An antibody Fv against the FKBP-type domain of trigger factor

A glutamate in an acidic loop sits at the heart of this site, where both antibody chains meet it. The target is the FKBP-type PPIase domain of trigger factor from Salinispora arenicola. All structures and binding effects described here come from computation, and none has been measured.

Target sequence: GDFVQIDLNATVDGEEVPGGSASNLSHEVGSKQLLPGLDEAVVGLAAGASTTFTTQLVGGDHAGRDAEVSVTVRTVKEKELP

Starting Fv: VH: QVQLQQSDAELVKPGASVKISCKASGYTDTFYFIHWVKQKPEQGLEWIGYIFMDTGKTKYNEKFKGKATLTADKSSSTAYMQLNSLTSEDSAVYFCKMNKGSYWGQGTTLTVSS VL: DIVMTQSQKFMSTSLGNRVSVTCKASQNVYSYVAWFQQKPGQSPKTLIYSASNRASGVPDRFTGSGSGTDFTLTINNVQSEDLAEYFCQQTYDTPLTFGGGTKLEIK

Predicted structure:
């Protein structure tokens, strides 16, 4: 439920994917948006921490192919409840 | 500054093996790939394969399977390419290239001579 | 394997001119093409990635364009230091094949 500000970098077969890099992206943890495996990768990471994970791309020119993804957590913001 | 430093030129006899190194400096992350490229004099460039420094995962051009073996020591930020059973066809300049930032090593000249 | 064809092996131009180096892929590679410059006795230098993105430190007189199978590297206002060989490479699917190169002469 928390929001994280993250940087992402994705590669396929050792090369950057167009549109596969994003900086300071807002993502709600648990939403299962953006990439398969992202929520699991960021659980428990502190601000400034990085990790890598492998995901199968669901769209784009490389749909169905594995990508190596780096994620860095910049900040963590708790979700405000209505 | 990121730099890729390759090992020195090699002069070897047919049938020998060599191991070429490629050390990355000025980069602290392990999320990068090192590609290896062959260039014969006055000829084009051939992609040999890559290694993912973070995990050691490799992929090879089928043409170079059995000829080249890619390894890595991520604690020293060094990738290696071993070339086996050398023949005169292996005489070339070999480059390493980092995907991130698109940095190239200075090249390692291999001469296989009898 | 995806074949990358640079039909012009040699090109000659004058300082200040505009030149275009072409590269054709044997199948759709979308935008996954890089361009490299290699001066005599040196390692290649990345100019363009993802068809149109300039690598850091590359002058803006170098531009890349194209998608699918047809790609172009354009050099505006050619300078004497642009004497080099230029290679394209598809980065879509392994083996990551290169074009045969185009040597640019400055007369």

Residues are numbered sequentially along each chain. The glutamate is target E15, in the loop from V12 to P18, flanked by strands bearing T52, E68 and S70 and by a second loop around D61. Each candidate is compared with the reference, the best design so far, which is initially the starting Fv.

1. What does heavy-chain Y50S + light-chain Y30S do? The pair is predicted to impair binding severely. In the reference, Y50 in CDR-H2 rests against target D13 and hydrogen bonds to it, while Y30 in CDR-L1 lies on target D61. The candidate has no reliable pose. Serine is probably too short to replace those rings, though either loss could be responsible.

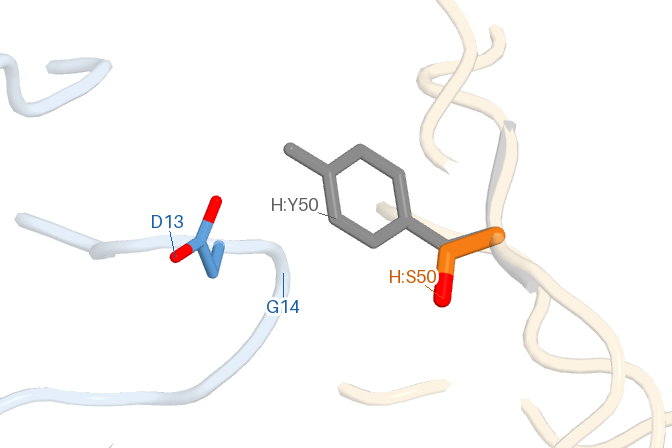
Heavy-chain Y50S near target D13 and G14, overlaid on the reference pose, with the old side chain gray, the new one orange and target residues blue. Throughout, dashed lines are the polar contacts of just the one model drawn; the text counts only contacts that most of the models share.

2. How does heavy-chain F52V fare in CDR-H2? Predicted binding is essentially unchanged. The phenylalanine lies against target E68, which valine only grazes. Small shifts elsewhere may compensate: heavy-chain H35 loses its hydrogen bond to the target G14 backbone, and heavy-chain N99 gains one. The reference stays.

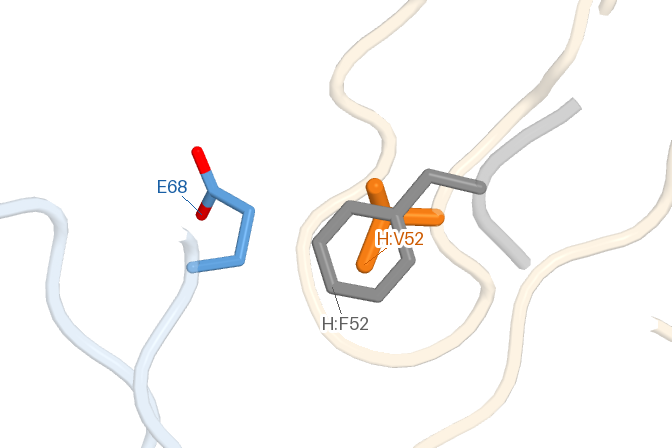
Heavy-chain F52V beside target E68.

3. What happens with light-chain T94Y in CDR-L3? It is predicted to impair binding sharply. The threonine fits against target D13, and with tyrosine the complex cannot be placed with confidence. A large ring may have no room beside this loop.

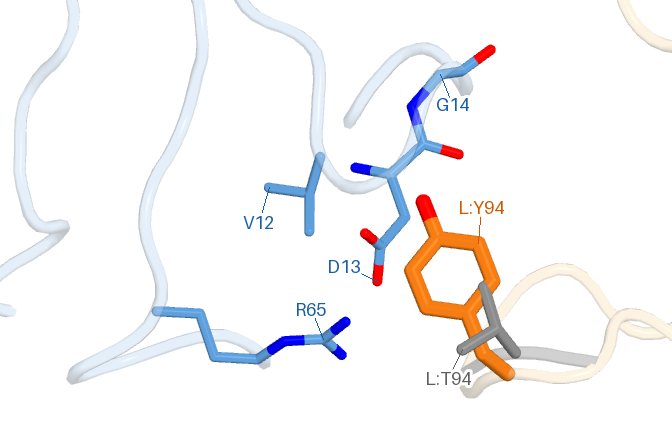
Light-chain T94Y on the reference pose, with target V12, D13, G14 and R65.

4. And heavy-chain F33Q in CDR-H1? This substitution is predicted to impair binding. F33 covers target T11, G14 and E68, bridging the acidic loop and the strands. No dependable pose emerges for glutamine, which is flexible and polar and presumably a poor substitute for a flat, nonpolar face.

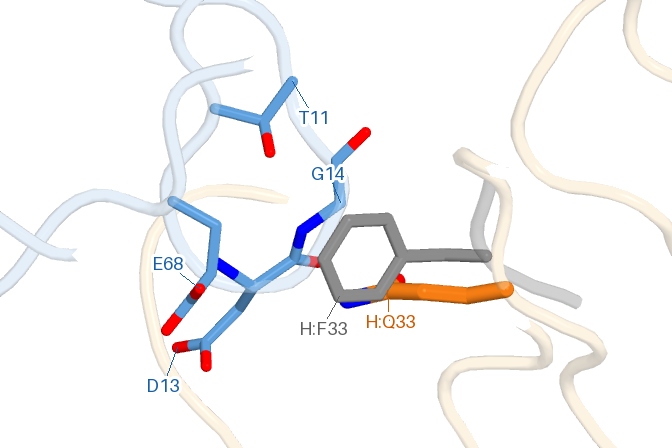
Heavy-chain F33Q among target T11, D13, G14 and E68.

5. What comes of heavy-chain F31W + light-chain Y32F? Together they are predicted to impair binding greatly. F31 in CDR-H1 spreads over target T11, T52 and E68 to S70. Y32 in CDR-L1 touches target V17, P18 and H62 and hydrogen bonds to D61. The new pose is uncertain, so the bulk of tryptophan and the missing tyrosine hydroxyl are both possible causes.

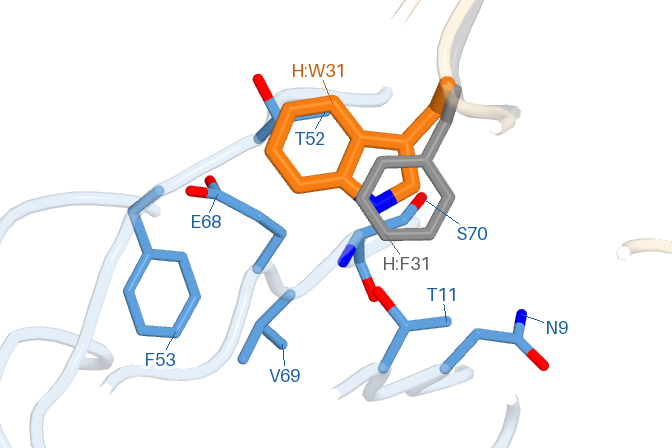
Heavy-chain F31W on the reference pose, with target residues including T11, T52, E68 and S70.

6. What about heavy-chain F31D? Predicted binding stays about level. Aspartate gives up the ring's broad coverage of the strands and touches only target S70, to which it hydrogen bonds. That bond may offset the lost packing, and an aromatic residue does not seem essential here. The reference keeps F31.

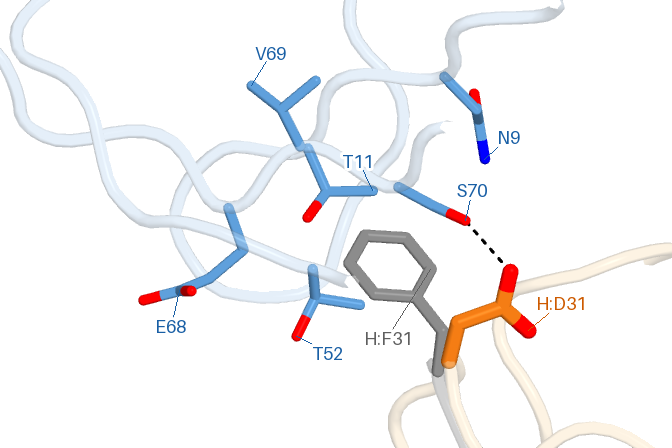
Heavy-chain F31D near target T11, T52, E68 and S70.

7. Where does heavy-chain K100Y + light-chain T94N lead? It is predicted to impair binding by a wide margin, and no convincing pose results. K100 in CDR-H3 only brushes target N9 and E16, but its charge may suit this acidic surface. T94 is again displaced from target D13. The effects cannot be separated.

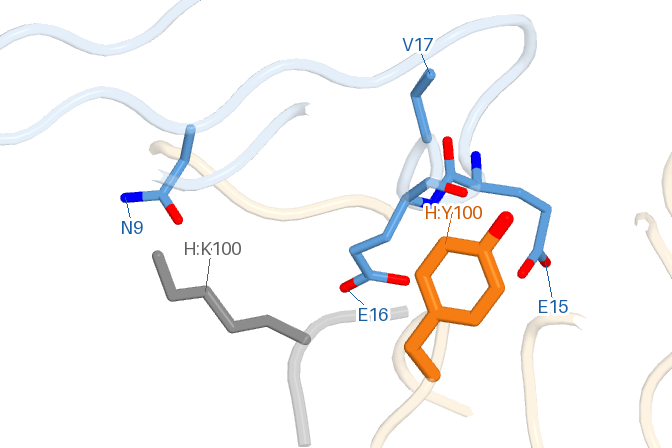
Heavy-chain K100Y on the reference pose, with target N9, E15, E16 and V17.

8. How does heavy-chain F33R compare? Arginine is predicted to impair binding severely. A positive charge might seem suited to target E68 and the acidic loop, yet the model cannot settle on a pose. Together with glutamine, this suggests that the patch formed by target T11, G14 and E68 prefers a ring to a long polar side chain.

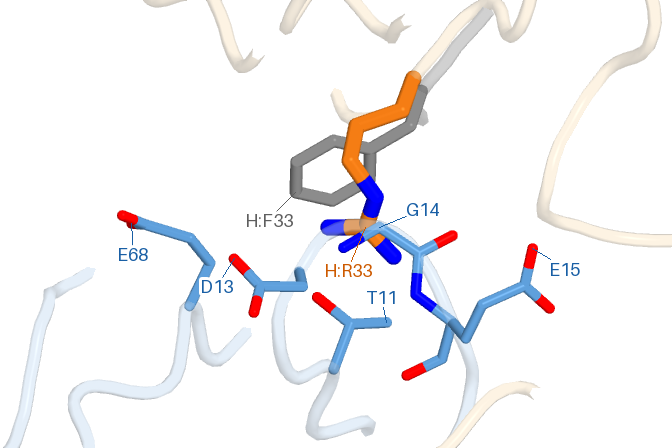
Heavy-chain F33R on the reference pose, with target T11, D13, G14, E15 and E68.

9. What does heavy-chain F52Y bring? It is predicted to improve binding. The ring stays against target E68 and now also reaches target T52, forming a hydrogen bond. Heavy-chain F31 shifts from target E68 and V69 toward S50 and T51. Since valine and phenylalanine fare alike, the hydroxyl is the likely source of the gain. This candidate becomes the reference.

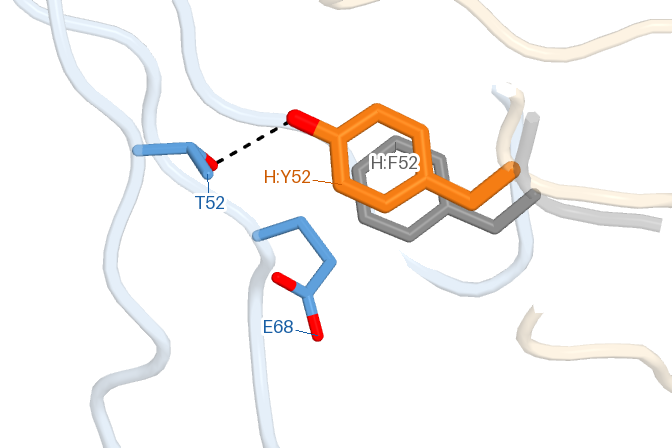
Heavy-chain F52Y with target T52 and E68.

10. What follows from heavy-chain Y52H + light-chain Y32K? The combination is predicted to impair binding heavily. It removes the tyrosine bonded to target T52 and the one bonded to target D61, leaving no trustworthy pose. Histidine may be too short to reach T52, and lysine has no ring to lay against target P18 and H62, but neither is tested alone.

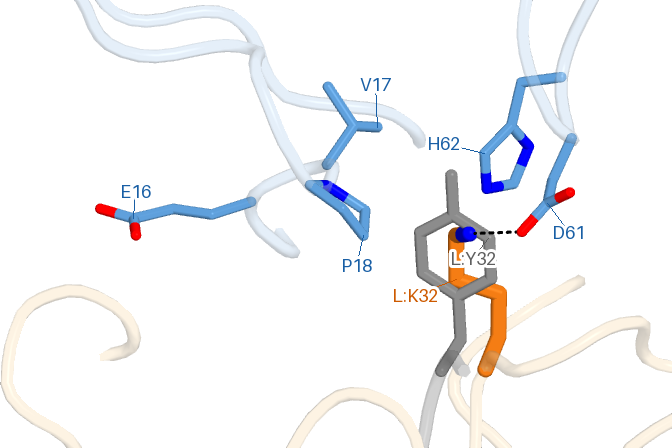
Light-chain Y32K near target E16, V17, P18, D61 and H62.

11. What is the effect of light-chain T91H in CDR-L3? Predicted binding hardly moves. Histidine sits against target E15 just as threonine does, with no new hydrogen bond. The position appears to have room for a larger residue, and the reference keeps T91.

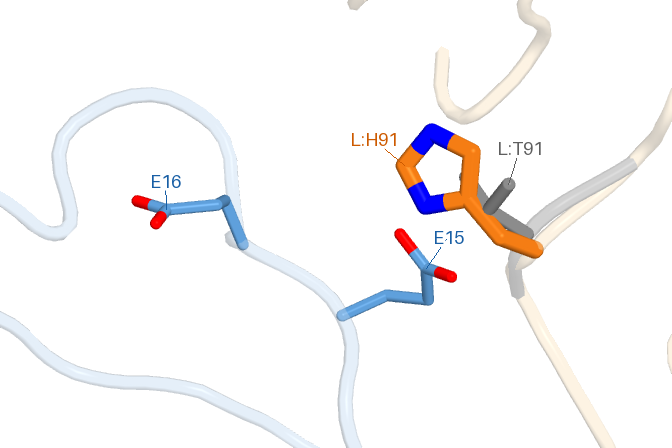
Light-chain T91H beside target E15 and E16.

12. And light-chain S50E + D93Y? The pair is predicted to leave binding much as it is. In CDR-L2, glutamate presses on target P18, which serine scarcely reaches. In CDR-L3, tyrosine trades a salt bridge with target R65 for packing against it, and removes a negative charge close to target D13. Gains and losses may cancel, and neither substitution is kept.

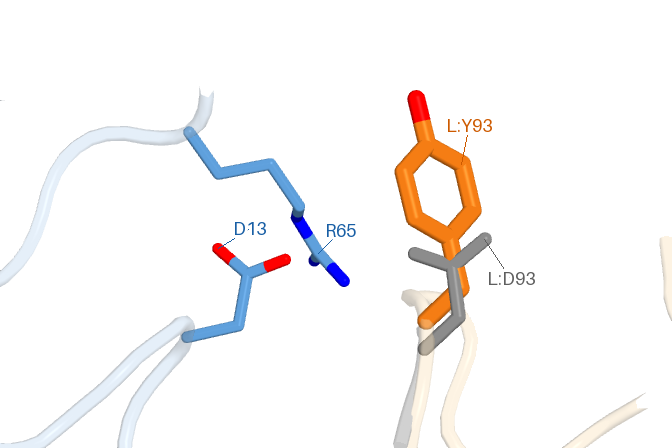
Light-chain D93Y with target D13 and R65.

13. How does heavy-chain Y50R + light-chain D93W turn out? It is predicted to impair binding drastically, with no credible pose. Arginine could in principle pair with target D13, but it replaces the ring resting there. Tryptophan removes the salt bridge to target R65, as tyrosine does in the previous candidate, and adds more bulk. Either could be at fault.

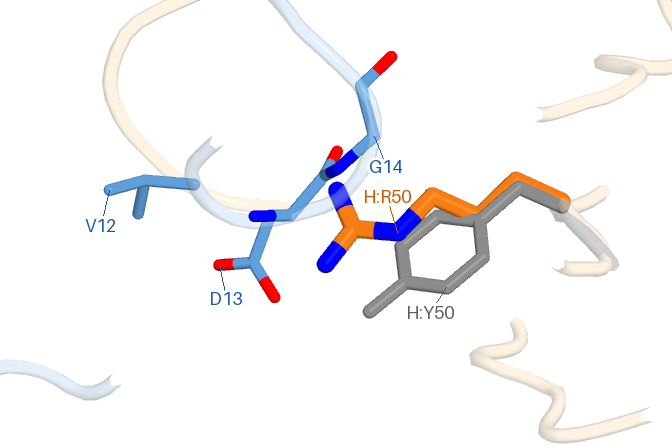
Heavy-chain Y50R on the reference pose, with target V12, D13 and G14.

14. What results from heavy-chain Y50F + D54A? These CDR-H2 substitutions are predicted to improve binding. F50 loses the hydrogen bond to target D13 but packs on both D13 and G14, suggesting that the ring matters more than its hydroxyl. Alanine, like aspartate, makes only glancing contact with target T52, though shedding a negative charge may help near an acidic target. The credit cannot be divided, and both enter the reference.

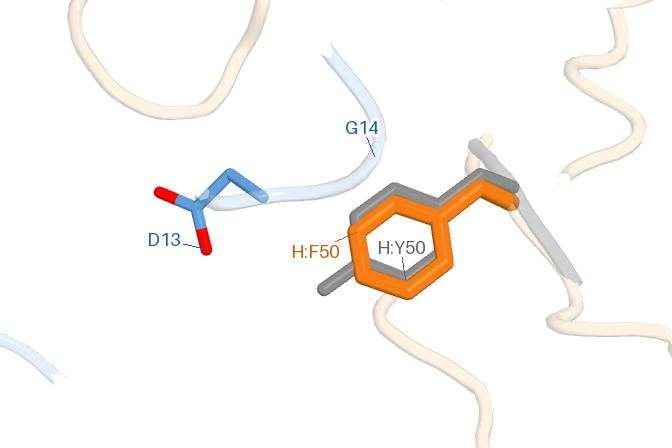
Heavy-chain Y50F against target D13 and G14.

15. What does light-chain Y30R do? It is predicted to impair binding strongly. The tyrosine lies on target D61, and although arginine offers the opposite charge to that aspartate, the pose becomes unreliable. Charge matching alone is apparently insufficient in this setting.

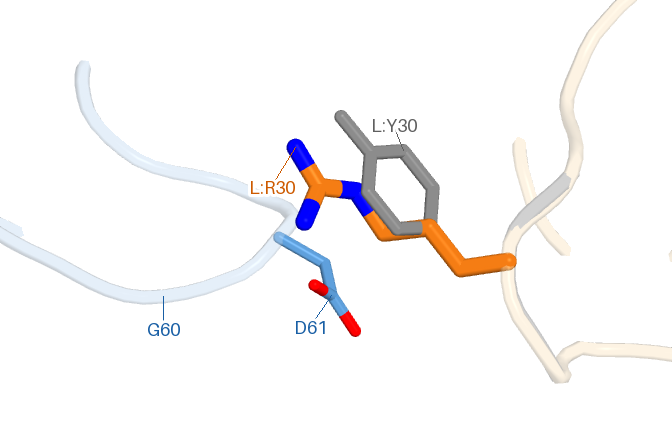
Light-chain Y30R on the reference pose, with target G60 and D61.

16. What about heavy-chain F31Y + H35R? This CDR-H1 pair is predicted to impair binding, despite new polar contacts. Y31 hydrogen bonds to the backbone of target S50 and T51. R35 keeps the bond to the target G14 backbone and forms a salt bridge with E15, but lacks histidine's packing on both. Meanwhile heavy-chain K97 loses its salt bridge to E15, light-chain L96 parts from E15, and heavy-chain F50 leaves G14. Arginine may disrupt its neighbors, though it is not tested alone.

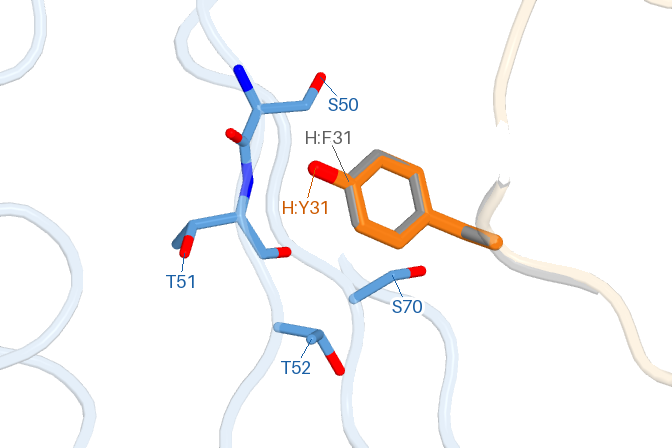
Heavy-chain F31Y with target S50, T51, T52 and S70.

17. How does light-chain Y30R + Y32K perform? It is predicted to impair binding, though less than Y30R alone. R30 lies against target D61 without a salt bridge. K32 still touches target P18 and H62 but hydrogen bonds to the E16 backbone instead of D61. Light-chain Y92 also loses its bond to the D61 backbone, so a looser hold on that loop may explain the decline.

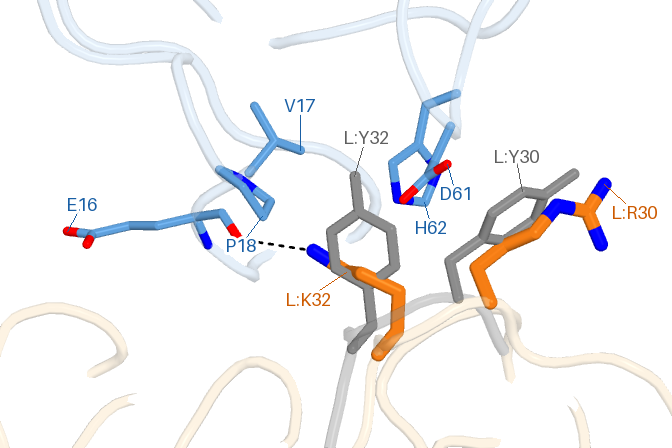
Light-chain Y30R + Y32K near target E16, V17, P18, D61 and H62.

18. What happens with light-chain Y30R + L96H? The pair is predicted to improve binding. In CDR-L3, leucine's packing on target E15 gives way to a histidine that touches and hydrogen bonds to D13. R30 now bonds to the backbone of target D61 and A63. Light-chain S31 takes over from Y32 in bonding to D61, Y32 moves from target P18 toward V12, and heavy-chain N99 bonds to target E16, while heavy-chain K57 loses its salt bridge to E68. Given the result for Y30R alone, L96H makes the difference, perhaps by reseating the light chain so that arginine fits. L96H is not tested by itself, and both are kept.

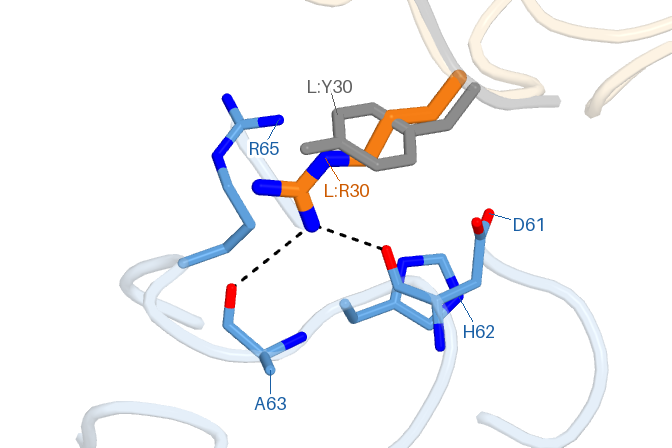
Light-chain Y30R with target D61, H62, A63 and R65, the previous binder overlaid on the new pose.

That candidate is the best overall, carrying heavy-chain Y50F + F52Y + D54A and light-chain Y30R + L96H. It is predicted to bind far better than the starting Fv, with moderate confidence in the modelled interface.

Final Fv: VH: QVQLQQSDAELVKPGASVKISCKASGYTDTFYFIHWVKQKPEQGLEWIGFIYMATGKTKYNEKFKGKATLTADKSSSTAYMQLNSLTSEDSAVYFCKMNKGSYWGQGTTLTVSS VL: DIVMTQSQKFMSTSLGNRVSVTCKASQNVRSYVAWFQQKPGQSPKTLIYSASNRASGVPDRFTGSGSGTDFTLTINNVQSEDLAEYFCQQTYDTPHTFGGGTKLEIK

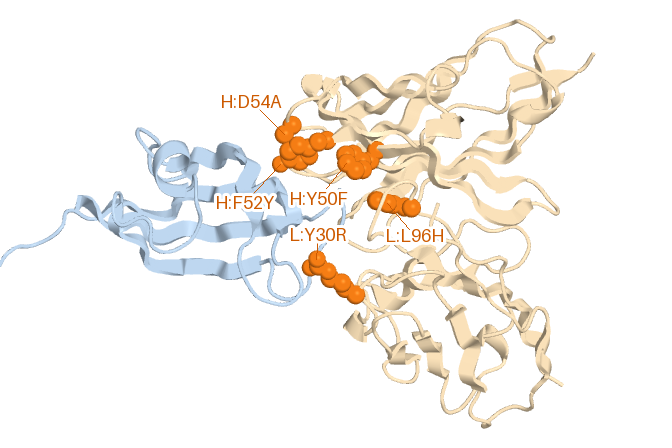
The final complex, with the target pale blue, the binder pale orange and side chains that differ from the start as orange spheres.

What does this target want from a binder? Around its acidic loop, the predictions favor flat rings backed by well-placed polar groups. Phenylalanines at heavy-chain 33 and 50 flank target G14. Heavy-chain H35 and K97 hold target E15, while heavy-chain K59 and light-chain H96 engage D13, with a compact threonine nearby at light-chain 94.

On the strands, they favor tyrosine at heavy-chain 52, whose hydroxyl reaches target T52. At the second loop, they favor tyrosine at light-chain 32 against target H62, and arginine at light-chain 30 only in the company of H96. Heavy-chain 31 and light-chain 91 allow some variation.

The predictions disfavor long polar side chains at heavy-chain 33, a bulky ring at light-chain 94 and, on evidence from paired substitutions only, removing the rings at heavy-chain 50 and light-chain 32. Above all, they discourage adding arginine or lysine merely because the surface is acidic: a positive residue seems to help only where it fits alongside its neighbors.